Target sites that mix greasy and charged groups pose an awkward chemical problem: a binder has to cover the hydrocarbon while leaving polar atoms with partners or water. This site on the eukaryotic large ribosomal subunit protein uL15 sets valine, isoleucine and alanine among lysines, threonines and an aspartate.

Target sequence: MRVFHLNKNHYYCPTVNVDRLWSLVPEKIKEQATPTKAPVIDCVKAGYFKVLGKGLLPKQPLIVKAKYFSREAENKIKAAGGACILVAYAAIC

Starting minibinder, 85 residues: HAHHYYRLYFRLKGGDRYRMMELERKASEPPRTVQLSRNIRVIASMVGDELELEVYLNGEDDPVFFIRDPDEAVRYVNRLLQEDQ

Backbone model:
């Protein structure tokens, strides 16, 4: 019995590390952030599906939307007082 | 024992009127969407006893800010309404 193989290219998943998240926030918005007024960034609209945990994330709450978060990324975002919001990307299969 | 509410007052139309939202603390409140002007929309809810207020500008489908402090939320949104152009 033979198993049919699918094209590998269907696993498209651009990633971004937590040390780059603040670079996605417009400077005018970044300047207005406070511990109780957190900017919101949609990583999917910025071209990234998954957030990874490499690097340092400043201790200022940031609300991050993405399809996926690594455990390290989630921990760092929550430790900074932010939140991880899962968004449904339009179906791929 | 009595329930506590957040009352959020948003100034409308030259300051003669207020849009008020009353959110019960320590209860799960479904999100309440309020279009405050052509350019300013807010969505407010309670998660436990925490306010969650999202501010949307200029018809954008992503909020610019997520605010948890009721006093900061009212100050910021009322400033936006005053500056609305």

All structures here are computed, and each effect on binding is a judgment drawn from a prediction of the interface, not a measurement.

At the start, the binder's sixth strand, V64 to I67, lies along the target, with support from its flanking loops and the binder's helix. Each mutation is made on the best design so far, called the reference.

## Trial 1: E52->W

With E52->W, predicted binding is stronger. The glutamate, on the binder's fifth strand, has no lasting contact with the target, whereas tryptophan reaches target A38, plausibly adding nonpolar cover. Binder F66 also gains contact with target V40 and I85, and binder R68 hydrogen-bonds to the backbone of target P35. W52 joins the reference.

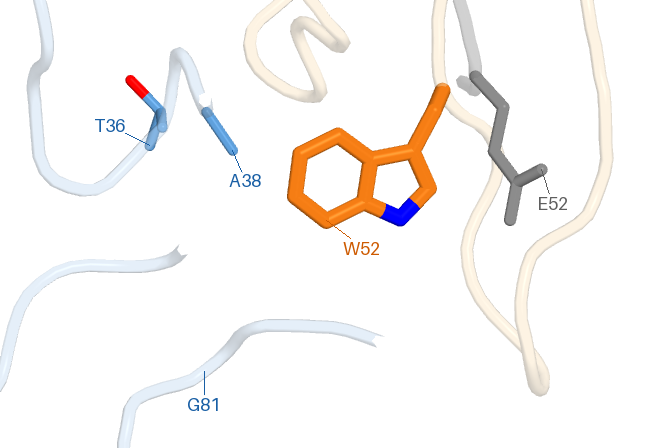
E52->W with target T36, A38 and G81, showing the old side chain in gray, the new one in orange and target residues in blue. The close-ups each come from a single predicted structure, whose polar contacts are dashed; the text goes by what most predictions agree on, which may be fewer bonds.

## Trial 2: Y76->H

Y76->H underperforms badly in silico. The tyrosine, in the binder's helix, only grazes target Q32 and K37, yet the histidine variant cannot be placed reliably on the target. Such light contacts do not explain so large a loss. Y76 stays.

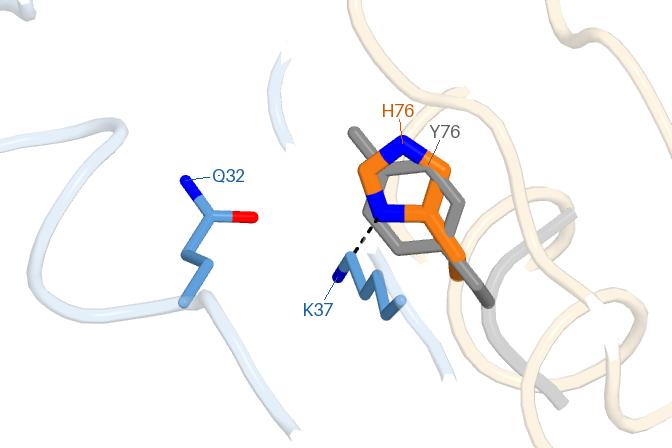
Y76->H with target Q32 and K37.

## Trial 3: R79->E

R79->E leaves predicted binding about the same. This helix arginine sits near the positive charge of target K37. Glutamate removes that pairing of like charges but finds no steady partner, suggesting the repulsion costs little. The reference keeps R79.

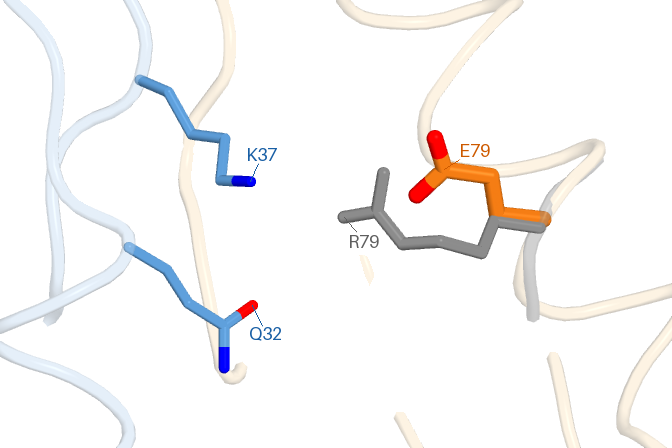
R79->E with target Q32 and K37.

## Trial 4: P63->I

Predicted binding is far weaker with P63->I. The proline, in the loop entering the sixth strand, lightly brushes target V40 and K65. With isoleucine, the binding arrangement becomes uncertain. Proline's ring restricts the backbone, so its role may be to position the strand. P63 stays.

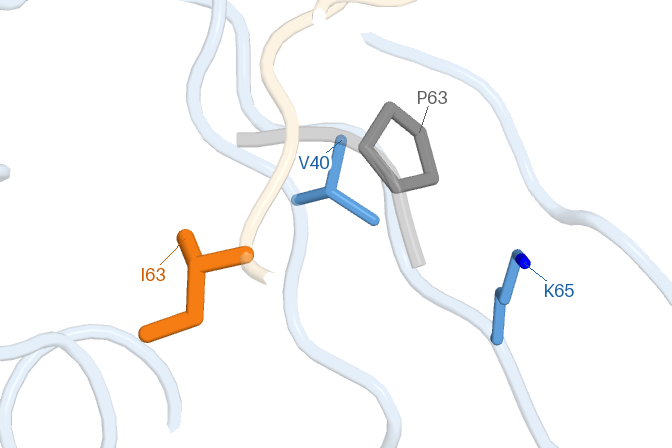
P63->I laid onto the earlier design's pose, with target V40 and K65.

## Trial 5: P63->L

P63->L also underperforms by a wide margin in silico and is dropped. Proline's slight contact with target V40 and K65 again gives way to an unreliable complex. Leucine branches farther from the backbone than isoleucine, so their shared result points to the missing ring as the likely cause.

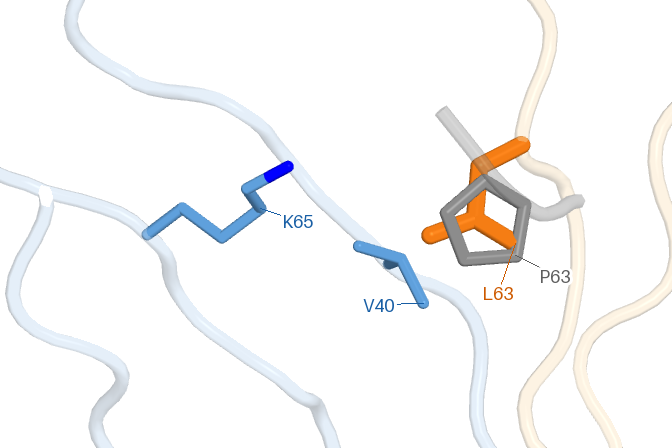
P63->L with target V40 and K65.

## Trial 6: F66->V

F66->V greatly outperforms the reference in silico and is carried forward. On the sixth strand, phenylalanine rests against target V40, I63 and I85. Valine keeps only the I63 contact and the backbone hydrogen bond to target A38. Binder Y76 now meets target K37, while binder W52 loses target A38 and binder R68 loses target P35.

The contacts alone do not account for the gain. Valine favors strand geometry, and its compact shape may let the backbones pair more comfortably.

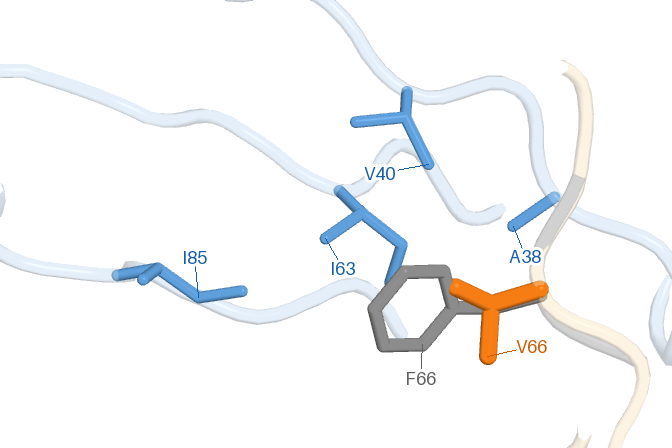
F66->V with target A38, V40, I63 and I85.

## Trial 7: D62->T

D62->T makes little difference in silico. The loop aspartate forms salt bridges with target K45 and K65 but lies near the negative target D42. Threonine trades all this for a hydrogen bond to K45, and binder V64 loses touch with target I29. Lost attraction and relieved repulsion may cancel. D62 remains.

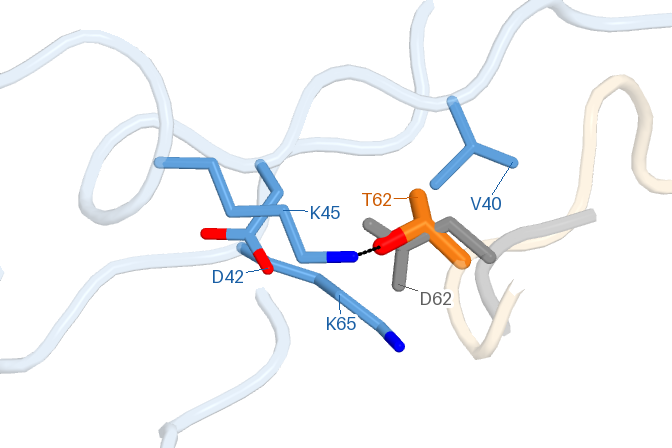
D62->T with target V40, D42, K45 and K65.

## Trial 8: E24->P

Predicted binding strengthens with E24->P, which enters the reference. Neither residue at this loop position makes steady contact with the target. Elsewhere, binder W52 gains target I85, and binder Y76 leaves target K37. The effect appears indirect, perhaps from proline stiffening the loop.

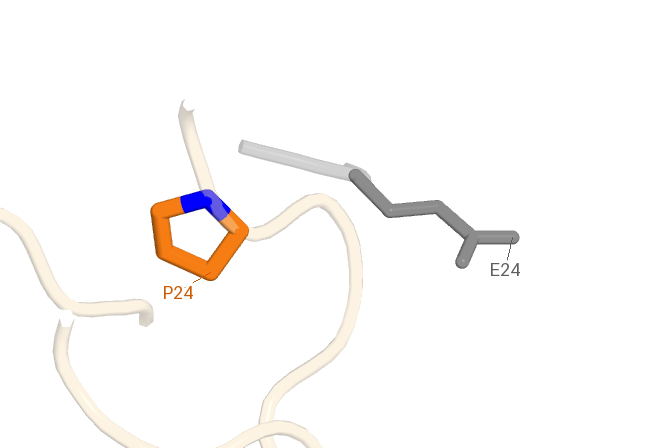
E24->P with the old binder laid onto the new pose and no target residue close enough to draw.

## Trial 9: W52->F

W52->F underperforms in silico. In the reference, tryptophan now lies against target I63, A83 and I85, while phenylalanine holds none of these contacts. The smaller ring probably cannot reach this nonpolar patch from the fifth strand, and W52 is retained.

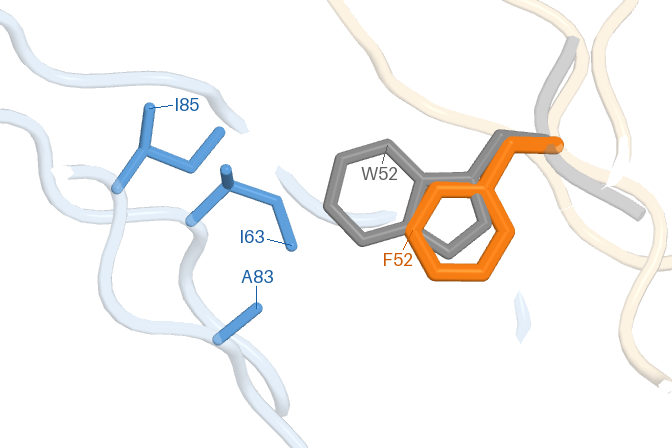
W52->F with target I63, A83 and I85.

## Trial 10: I67->F

I67->F weakens predicted binding. Both side chains on the sixth strand touch target K37, and binder Y76 regains that lysine too. However, binder V64 loses its backbone hydrogen bond with target V40, binder F65 leaves target A38, and binder E72 no longer rests on target T34. The bulkier ring may disturb the strand pairing. I67 stays.

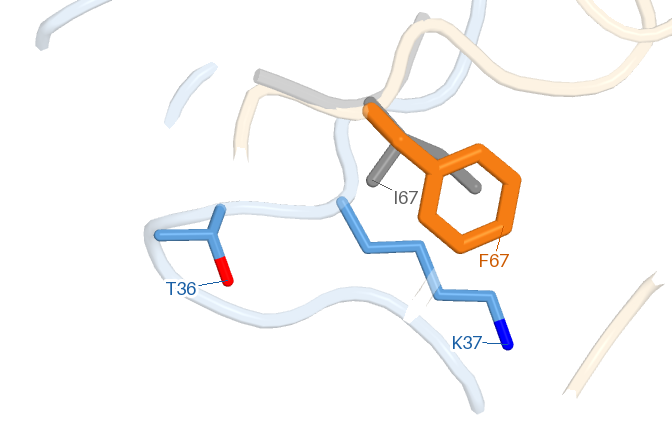
I67->F with target T36 and K37.

## Trial 11: D69->E

In silico, D69->E is level with the reference. Either acid, in the loop after the sixth strand, sits against target T36. The extra methylene seems to offer nothing new, and D69 is kept.

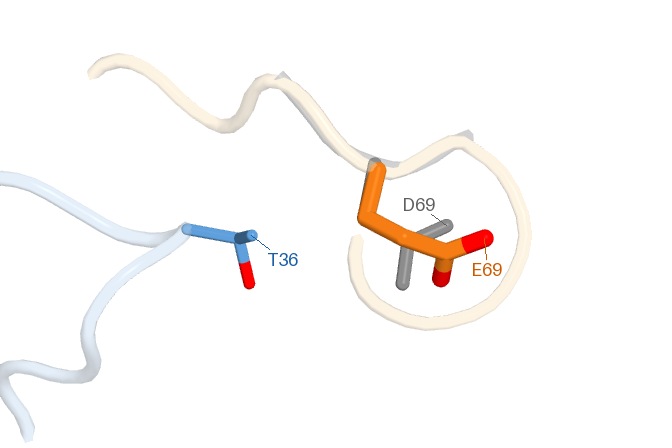
D69->E with target T36.

## Trial 12: D62->T

D62->T, now on the reference containing P24, again leaves predicted binding essentially unchanged. Threonine gives up the salt bridges, hydrogen-bonds to target K45 and this time touches target V40, while binder V64 loses target I29. The exchange looks even and is not adopted.

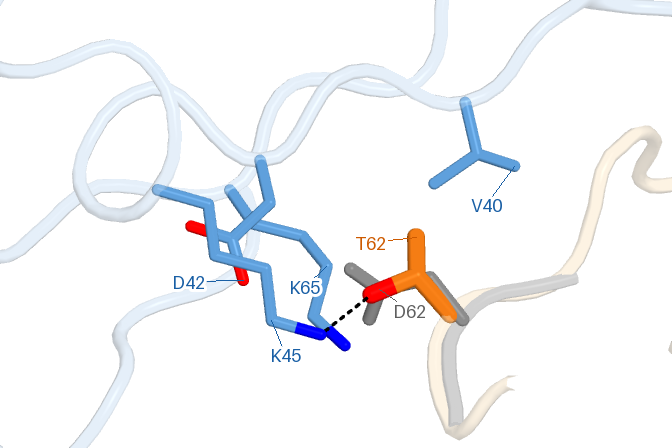
D62->T with target V40, D42, K45 and K65.

## Trial 13: I67->H

With I67->H, predicted binding is much weaker. Histidine still touches target K37, as does binder Y76 now, and binder R68 settles against target T36. Binder E72 gains a salt bridge to K37 but loses its hydrogen bond and packing with target T34, while binder P63 leaves target V40.

Both rings tried at position 67 loosen contact with target T34, suggesting that a branched aliphatic side chain seats this region better. The reference keeps I67.

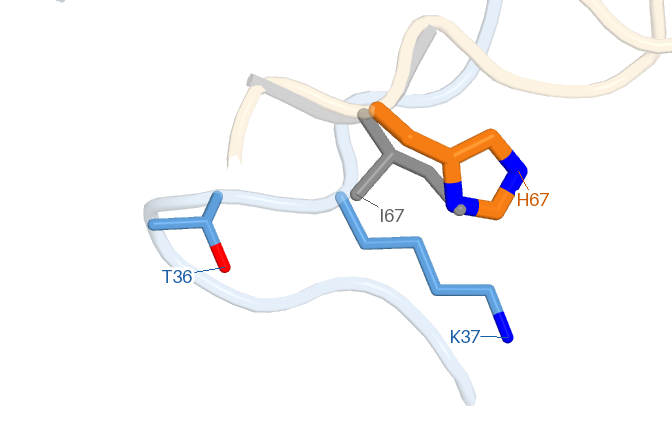
I67->H with target T36 and K37.

## Trial 14: D62->N

D62->N performs about as well as the reference in silico. The neutral amide replaces aspartate's salt bridges with hydrogen bonds and close contact to target D42 and K65. A negative charge appears dispensable here, though D62 stays.

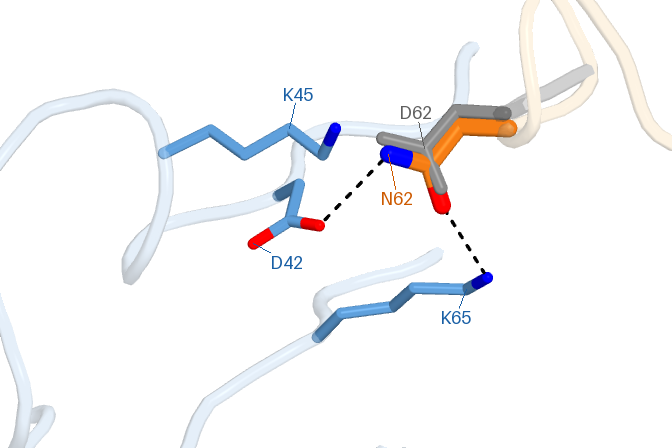
D62->N with target D42, K45 and K65.

## Trial 15: D62->V

Predicted binding holds steady with D62->V. Valine cannot form the salt bridges, but it nestles against target V40, D42 and K45. This loop position seems to accept even a nonpolar residue. The reference is unchanged.

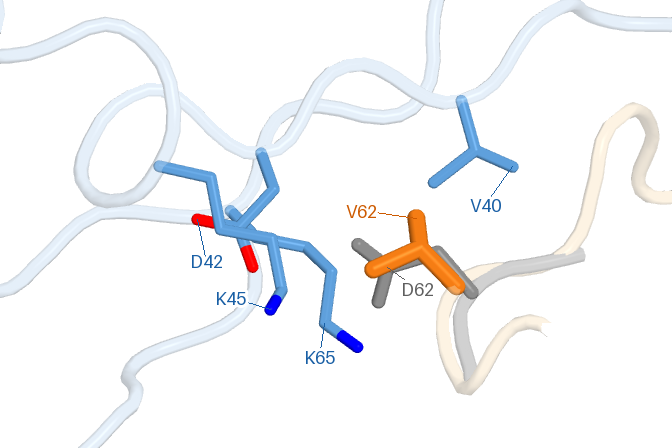
D62->V with target V40, D42, K45 and K65.

## Trial 16: V66->M

V66->M underperforms in silico and is set aside. Methionine keeps the backbone bond to target A38 and the contact with target I63, and adds target V40. But binder W52 loses target A83 and I85, and binder R68 loses its hydrogen bond to the backbone of target G81. Like phenylalanine, methionine may be too large for this spot.

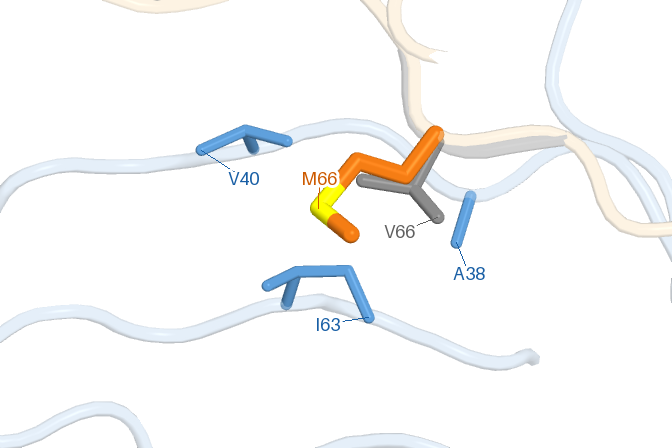
V66->M with target A38, V40 and I63.

## What this target wants

The best design overall combines E52->W, F66->V and E24->P. It far outperforms the start in silico, and its interface is predicted with confidence.

Final sequence: HAHHYYRLYFRLKGGDRYRMMELPRKASEPPRTVQLSRNIRVIASMVGDELWLEVYLNGEDDPVFVIRDPDEAVRYVNRLLQEDQ

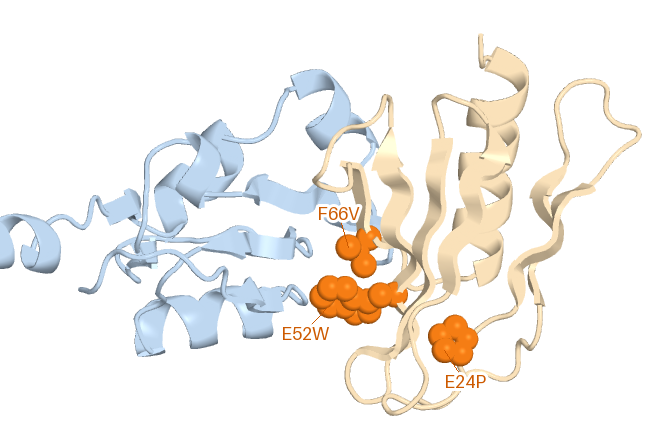
The whole final complex, with the target in pale blue, the binder in pale orange and side chains that differ from the start as orange spheres.

The predictions favor a binder that pairs backbone to backbone, with its V64, V66 and R68 bonded to target V40, A38 and T36, respectively. Around that seam, binder F65 covers target I29, Q32 and K37 to P39, and binder E72 hydrogen-bonds to target T34 and T36, although neither binder position is varied here.

Among side chains, they favor a large tryptophan at binder position 52 to reach target I63, A83 and I85, a compact valine at 66, and isoleucine at 67 against target K37. Prolines at 24 and 63 and tyrosine at 76 are preferred despite little or no direct contact. Position 62 accepts acidic, polar or small nonpolar residues, and 69 and 79 tolerate glutamate.

The predictions argue against a smaller ring at 52, bulk at 66, phenylalanine or histidine at 67, histidine at 76, and isoleucine or leucine in place of P63.